The target is phenol hydroxylase from Hyphomicrobiales, possibly a single domain of it: MHHANYPHQFDKEQPSHAFSIPREGELAKLFQQAFPEGYFDETHKEWRIDWDHTQFPDQGQRIEAFATAHDLEVLHRY

We start from an antibody Fv, its heavy chain (HC) and light chain (LC) each numbered sequentially: VH: QVQLQQSGPELVRPGVSVKISCKGSGYTFATSQLHWVKQSHAESLEWIGVIDTRVRETNYNQKFKDKATMTVDISSSTAYLELARLTSEDSAIYYCARTKGYLFSFDYWGQGTLVTVSS VL: DIVMTQTPKFLLVSAGDKVTITCKASQSTGHYVTWYQQKPGQSPKLLIYYGYTRAAGVPDRFTGSGYGTDFTFTISTVQAEDLAVYFCQQVFTEQKTFGGGTKVEIK

Predicted complex (target, then binder):
Amino acid sequence: MHHANYPHQFDKEQPSHAFSIPREGELAKLFQQAFPEGYFDETHKEWRIDWDHTQFPDQGQRIEAFATAHDLEVLHRY
Amino acid sequence: QVQLQQSGPELVRPGVSVKISCKGSGYTFATSQLHWVKQSHAESLEWIGVIDTRVRETNYNQKFKDKATMTVDISSSTAYLELARLTSEDSAIYYCARTKGYLFSFDYWGQGTLVTVSS
Amino acid sequence: DIVMTQTPKFLLVSAGDKVTITCKASQSTGHYVTWYQQKPGQSPKLLIYYGYTRAAGVPDRFTGSGYGTDFTFTISTVQAEDLAVYFCQQVFTEQKTFGGGTKVEIK
Repeated sequence: MHHANYPHQFDKEQPSHAFSIPREGELAKLFQQAFPEGYFDETHKEWRIDWDHTQFPDQGQRIEAFATAHDLEVLHRY
Repeated sequence: QVQLQQSGPELVRPGVSVKISCKGSGYTFATSQLHWVKQSHAESLEWIGVIDTRVRETNYNQKFKDKATMTVDISSSTAYLELARLTSEDSAIYYCARTKGYLFSFDYWGQGTLVTVSS
Repeated sequence: DIVMTQTPKFLLVSAGDKVTITCKASQSTGHYVTWYQQKPGQSPKLLIYYGYTRAAGVPDRFTGSGYGTDFTFTISTVQAEDLAVYFCQQVFTEQKTFGGGTKVEIK
């Protein structure tokens, strides 16, 4: 499908988690260590993780652990 | 124990507004998004919208954009749904529900608030 | 909006029977389908998320499967306490649409 063939070009077609963390700094470094599959969303200025339970079965646990350790809200994006 | 405690039933006349509440306890209220859901019949659930509890950003189902207003008061851990210009079509049970962590599904629901609109 | 078409609307079964409920989405939702149980007089309860994953404490007799547009929910050996309305929900988009529900009654 046209939308399915172009991930992220068609914003909000992939359930994702996000943390409101600046692009740089200590917390951004910790995010990248915890989520090698994560990326920075330049449009919303957030660090994002596309939810893929099949490829990353531990992803939910890592998200909850990171949020708890750093007192962060887990944001839901689409 | 996570709990979402909603305000009691409302019996109202057409044309007025009603404001129902949803108080969260047993978790950090500002770390979860709250959703509102309308149940008109036993087999009819409709998503009304979501409010971000910390930043108070909202997103509404277009069907409810001119009907519903969602707000939060973080200091009391309470969310509110206001329904305007009520008609008999608005008679339903209204639920609050949360998502938290990686789950996009509603893991806890309030007990529901019955709204009855009668002439 | 993604329309979720849930069938059947009603099942009358005997204890021990297998119950099968289907949801068809109007466009692909990947694995992002949820199943809820609503017992009489109660709020909905999360049973299955991500198409096939049981929530904590949910008995093994409840299973989900499917991908894309076709989803199935099964109760392998229905018990008297399973009398409820069951709903699917897509969570692929923010406009989280529900199926029309299936009422399960036990003879």

All structures here are computed, and every effect comes from comparing modelled interfaces, not from measurement.

Our first mutant, HC K100R+G101N, is predicted to bind more weakly than the starting design, which remains the parent. In that parent, HC K100 grazes target E64, and the backbone of HC G101 hydrogen-bonds to target H76. The mutant has no reliable pose. A side chain may fit poorly in place of glycine, but we cannot separate the two mutations.

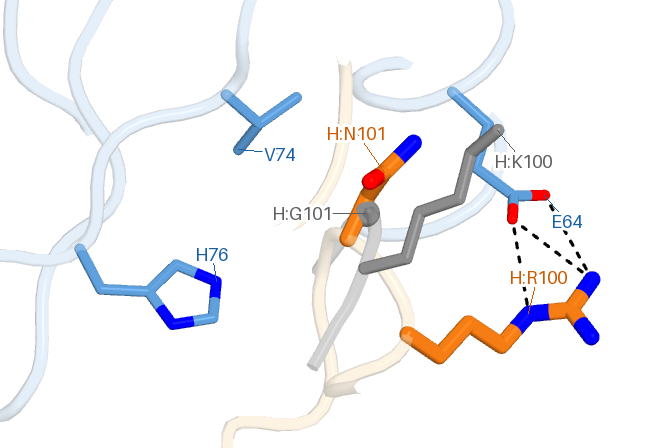
HC K100R+G101N near target E64, V74 and H76, with old side chains gray, new ones orange and the target blue. Throughout, dashed lines are the polar contacts of just the one model drawn; only those that persist from model to model count as bonds in the text.

HC D52Y is predicted to bind more tightly and becomes the parent. The aspartate in CDR-H2 sat near a like charge, target E73. Tyrosine lies against target E73 and L75 and hydrogen-bonds to the H76 backbone. Its neighbors engage too: HC R54 and V55 reach target E73, and HC E57 forms a salt bridge with target R77. Replacing repulsion with packing probably lets the whole loop settle.

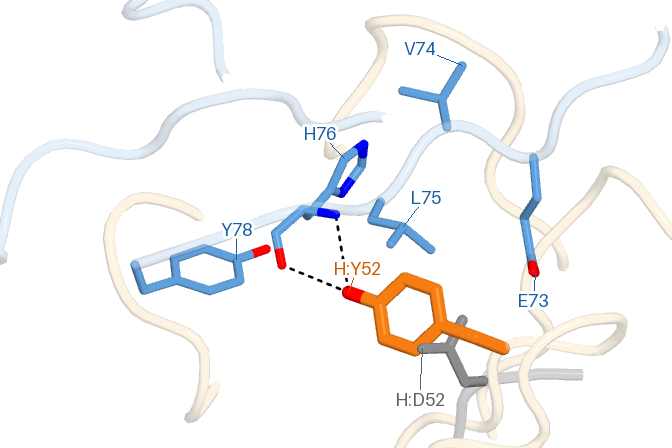
HC D52Y with target E73 through H76 and Y78.

With HC Y102W, predicted binding is essentially unchanged, so we keep the tyrosine. Both rings at this CDR-H3 position rest on target H17, W51, G60 and I63. Tryptophan gives up contact with target E64 and adds a hydrogen bond to the G60 backbone, apparently an even trade.

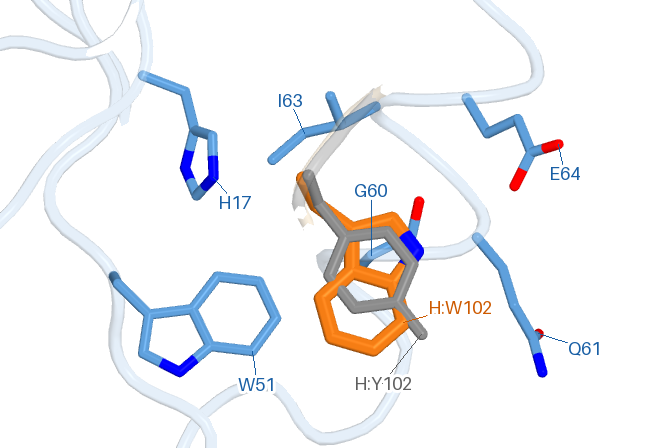
HC Y102W among target H17, W51, G60, I63 and E64.

LC F92L also leaves predicted binding where it was, and the parent stands. The CDR-L3 phenylalanine lies on target E13 and P15, which leucine only brushes, so this packing seems to contribute little.

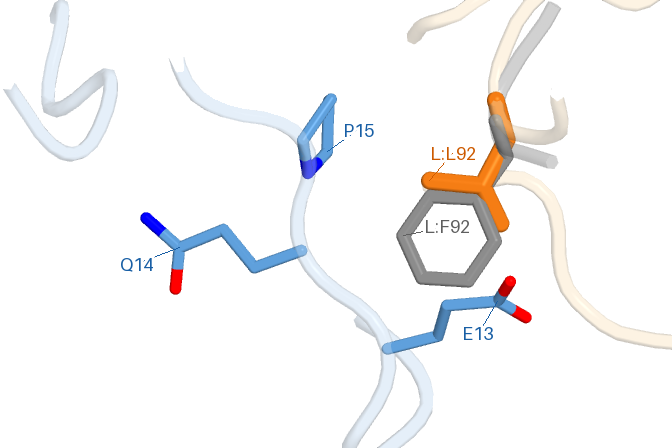
LC F92L beside target E13, Q14 and P15.

HC T99W+LC F92W is predicted to bind much more weakly. HC W99 packs against and hydrogen-bonds to target H76, which threonine hardly reached, and LC W92 spreads over target E13 through P15. However, HC Q33 and G101 lose their hydrogen bonds to target H76. The bulky HC tryptophan may displace better partners, though it is never tested alone.

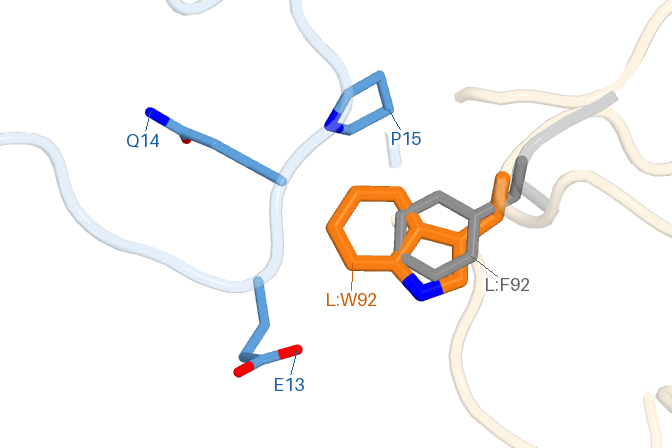
LC F92W beside target E13, Q14 and P15.

For HC R54K+E57W+L103F, the prediction is likewise far weaker binding. In the parent, HC R54 and E57 form salt bridges with target D71 and R77, and the HC L103 backbone bonds to target H76. The mutant cannot be placed with confidence, so disrupted charge pairing is only one possible cause.

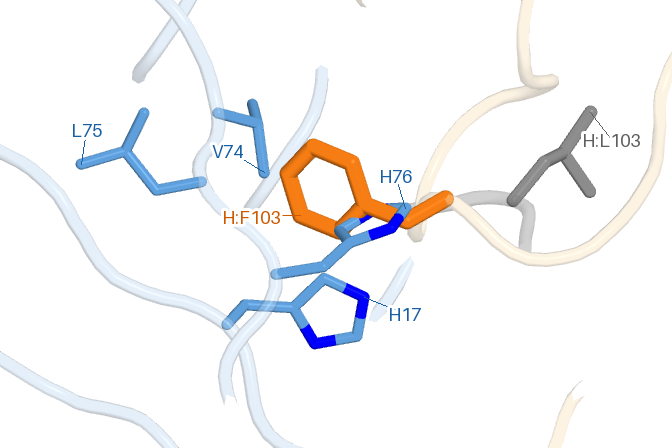
HC L103F, overlaid on the parent's pose, near target H17, V74, L75 and H76.

HC T31R+V55S is predicted to bind more tightly, and we carry both mutations forward. In CDR-H1, threonine touched only target L72, whereas arginine stretches along D71, L72 and E73 and forms a salt bridge with D71. HC S55 keeps valine's backbone bond to target E73 and adds one from its hydroxyl. A positive charge and a hydrogen-bond donor both make sense beside this acidic patch.

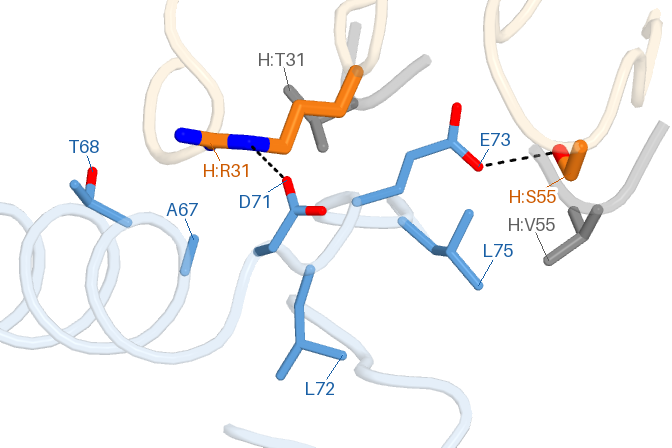
HC T31R+V55S with target D71, L72, E73 and L75.

HC R31V weakens predicted binding, so arginine stays. Valine still touches target L72 and E73 but loses D71 and its salt bridge, while LC Y32 and Y50 also lose hydrogen bonds. This single mutation suggests that arginine's reach and charge matter.

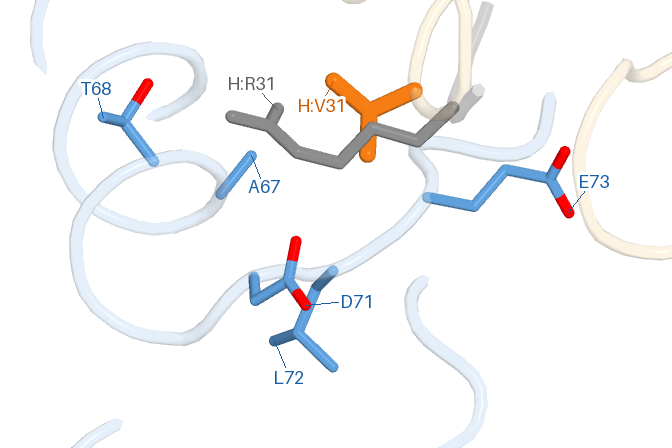
HC R31V beside target D71, L72 and E73.

HC F104L is also predicted to bind more weakly than the parent. The CDR-H3 phenylalanine nestles among target P15, S16, H17, W51, H76 and Y78, and leucine retains only P15 and H76. This ring-lined pocket seems to need a broad aromatic side chain to fill it.

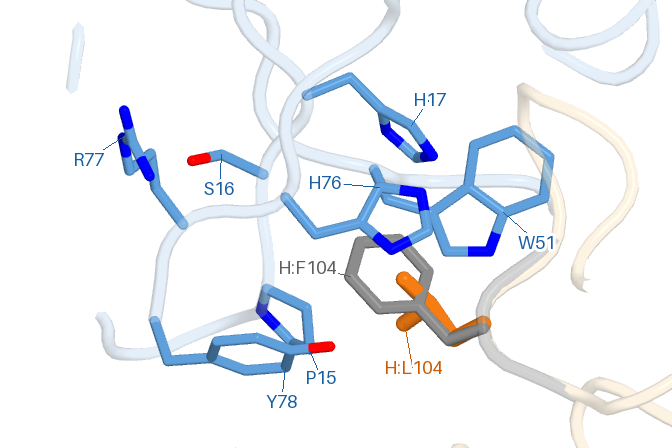
HC F104L among target P15, S16, H17, W51, H76 and Y78.

We see much weaker predicted binding for HC R31S+Y52D+LC H31Y. Serine makes no lasting contact, aspartate again faces target E73, and both salt bridges to target D71 disappear, including the one from HC R54. LC Y31 finds target H53, where histidine only skimmed T54, but that evidently cannot compensate. The loss agrees with the single mutants at both HC positions.

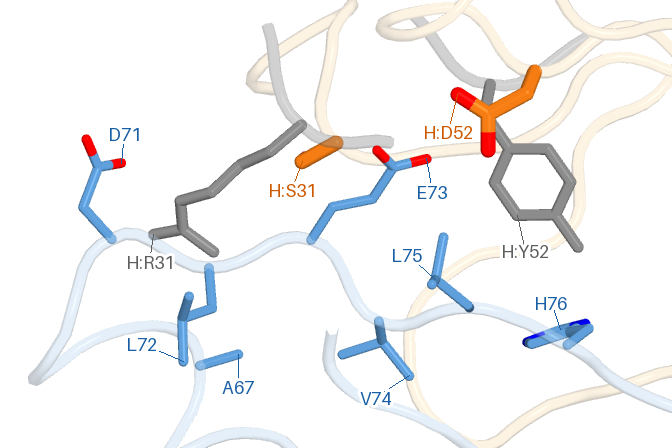
HC R31S+Y52D with target A67 and D71 through H76.

HC Y52R+R54Y+LC T93W is predicted to bind far more weakly, and the pose changes. HC R52 pairs with target E73 but also approaches the positive R77, and it lacks tyrosine's bond to the H76 backbone. HC Y54 makes none of arginine's contacts with target D71 and E73. LC W93 gains contacts with target E13, P15 and Y78, yet these plausibly count for less than what CDR-H2 gives up.

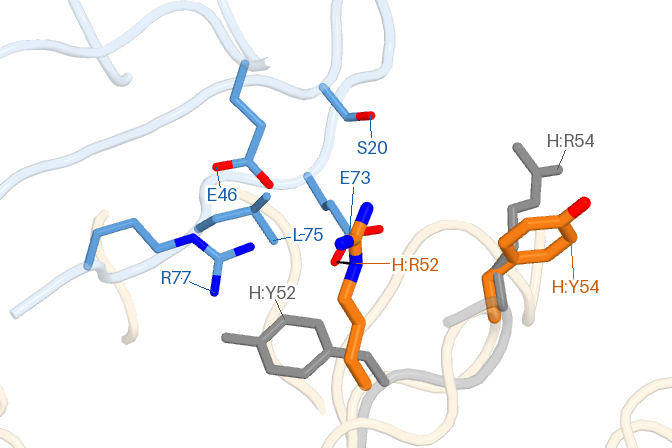
HC Y52R+R54Y near target E73, L75 and R77, with the parent overlaid on the new pose.

LC F92Y makes no appreciable difference to predicted binding and is not kept. The ring still covers target E13 and P15, and its hydroxyl bonds to the E13 backbone. A new hydrogen bond may only repay the cost of shedding water.

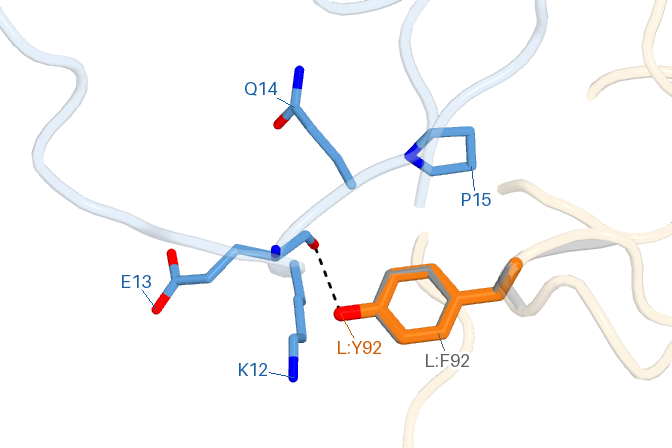
LC F92Y beside target K12 through P15.

LC T93S is predicted to bind about as tightly as the parent, which we retain. Threonine and serine both just skim target Y78, so the missing methyl probably had little to do.

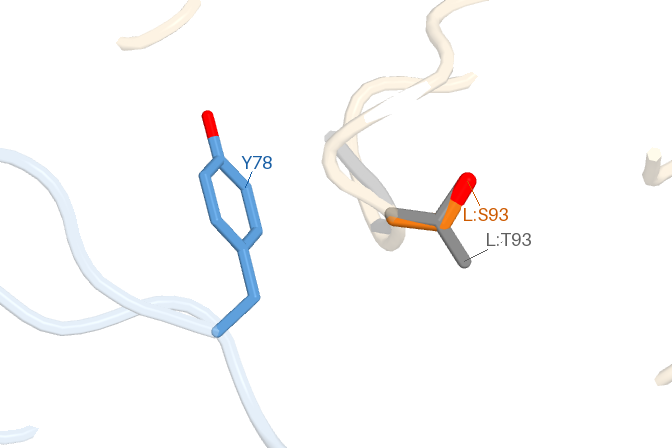
LC T93S near target Y78.

Predicted binding also holds steady with HC S55A+LC V91T, and neither mutation is adopted. Alanine loses the hydroxyl bond to target E73 but keeps the backbone bond, while LC position 91 stays at the fringe of target P15 and Y78. The serine hydroxyl looks dispensable, pointing to HC R31 as the main source of their earlier joint gain.

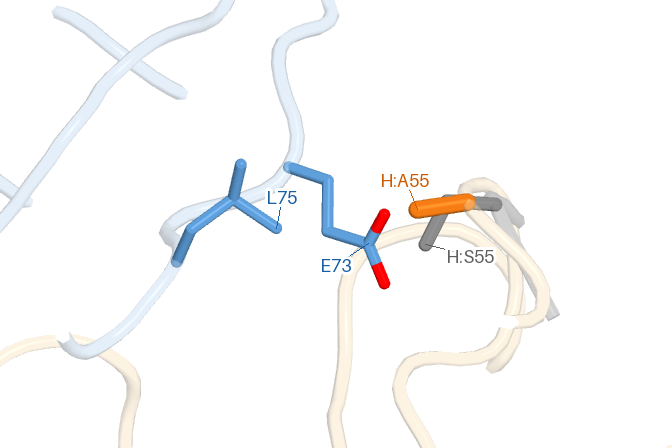
HC S55A beside target E73 and L75.

LC Y32R+Y49D comes out level in predicted binding, leaving the parent in place. In CDR-L1, tyrosine hydrogen-bonded to target Q14 and the W51 backbone and lay against P15 and W51; arginine keeps only P15. Framework position LC 49 loses target W51 too. New contacts from LC Y50 and F92 may compensate, but neither replaced tyrosine appears essential.

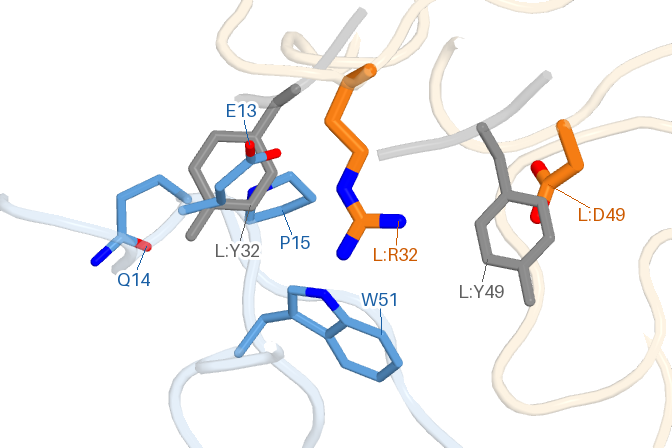
LC Y32R+Y49D with target E13, Q14, P15 and W51.

HC Y102R is predicted to bind much more weakly. Arginine keeps the backbone bond to target H17 and touches G60 and E64, but it loses I63 and forms no salt bridge with E64. Nearby, HC F104 loses target S16 and W51. Since tryptophan is tolerated here, the site seems to call for a ring that covers target I63.

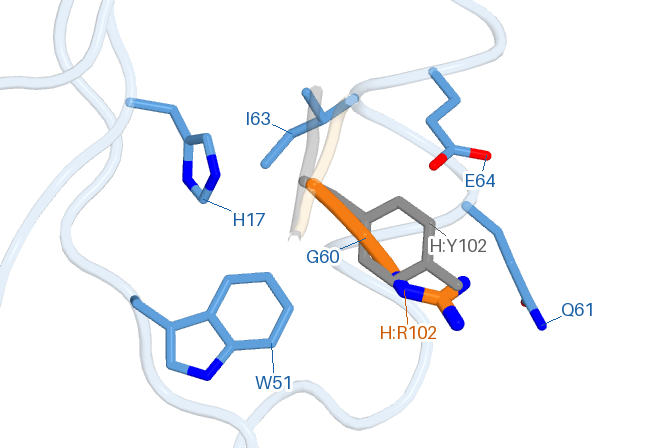
HC Y102R among target H17, W51, G60, I63 and E64.

HC A30S+LC H31S+Y32L is predicted to bind more tightly and takes over as parent. HC S30 gains a glancing contact with target E73, while LC S31 drops histidine's faint one with target T54. LC L32 still rests on target P15 and W51, without tyrosine's hydrogen bonds. These contacts do not explain the gain, and no single mutation can take the credit.

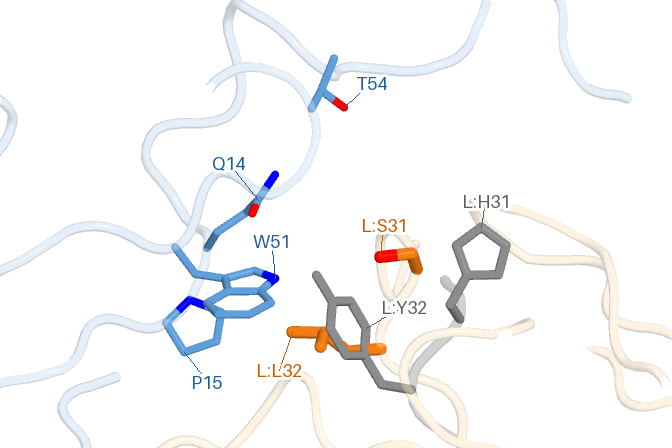
LC H31S+Y32L with target Q14, P15, W51 and T54.

With HC L103M+LC T93I, predicted binding scarcely moves, so the parent is unchanged. Methionine bonds through its backbone to target H76, which leucine only grazes in this parent, and isoleucine remains as marginal to target Y78 as threonine. Neither side chain seems to add useful packing.

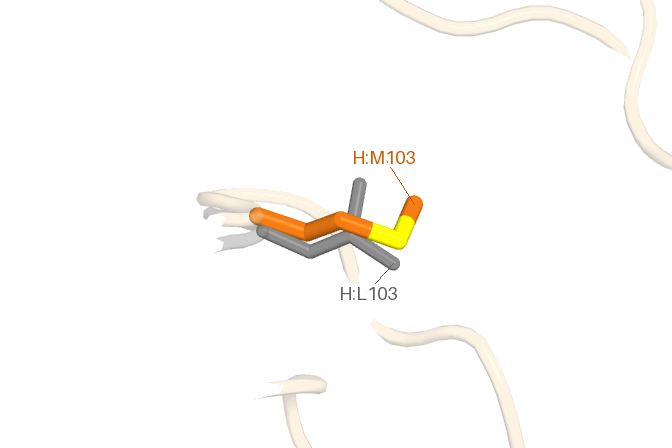
HC L103M, with no target residue close enough to be shown.

The best design overall carries HC A30S+T31R+D52Y+V55S and LC H31S+Y32L. It has a confidently modelled interface and is predicted to bind far more tightly than the start.

Its sequence is: VH: QVQLQQSGPELVRPGVSVKISCKGSGYTFSRSQLHWVKQSHAESLEWIGVIYTRSRETNYNQKFKDKATMTVDISSSTAYLELARLTSEDSAIYYCARTKGYLFSFDYWGQGTLVTVSS VL: DIVMTQTPKFLLVSAGDKVTITCKASQSTGSLVTWYQQKPGQSPKLLIYYGYTRAAGVPDRFTGSGYGTDFTFTISTVQAEDLAVYFCQQVFTEQKTFGGGTKVEIK

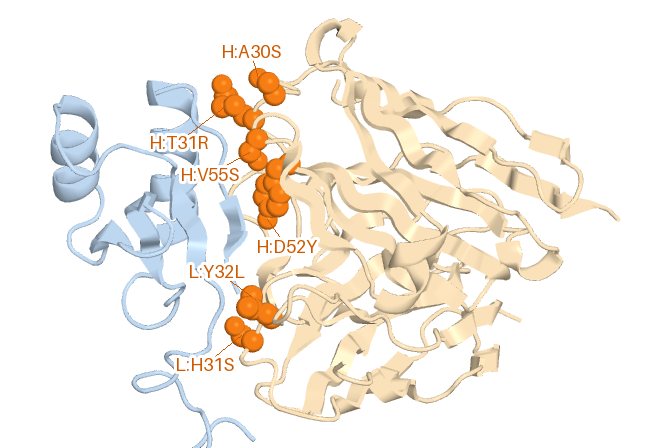
The final complex, with the target pale blue, the binder pale orange and the mutated side chains as orange spheres.

So what does this target want? Along its stretch from D71 to R77, the predictions favor a long, positive side chain at HC 31 to reach target D71, and tyrosine at HC 52 to cover target E73 and L75. They also favor keeping the salt bridges from HC R54 and E57 and the hydrogen bonds from HC Q33 and G101 to target H76, although these residues are never changed alone.

In CDR-H3, the predictions favor aromatic rings: tyrosine or tryptophan at HC 102 against target G60 and I63, and phenylalanine at HC 104 between target P15, W51, H76 and Y78. The LC is more forgiving, accepting leucine at 32 and leucine, phenylalanine or tyrosine at 92.

The predictions argue against an acid at HC 52, a short side chain at HC 31, losing either CDR-H3 ring and, more tentatively, added bulk around target H76. Extra contacts alone do not ensure tighter predicted binding, especially when they come at the expense of these anchors.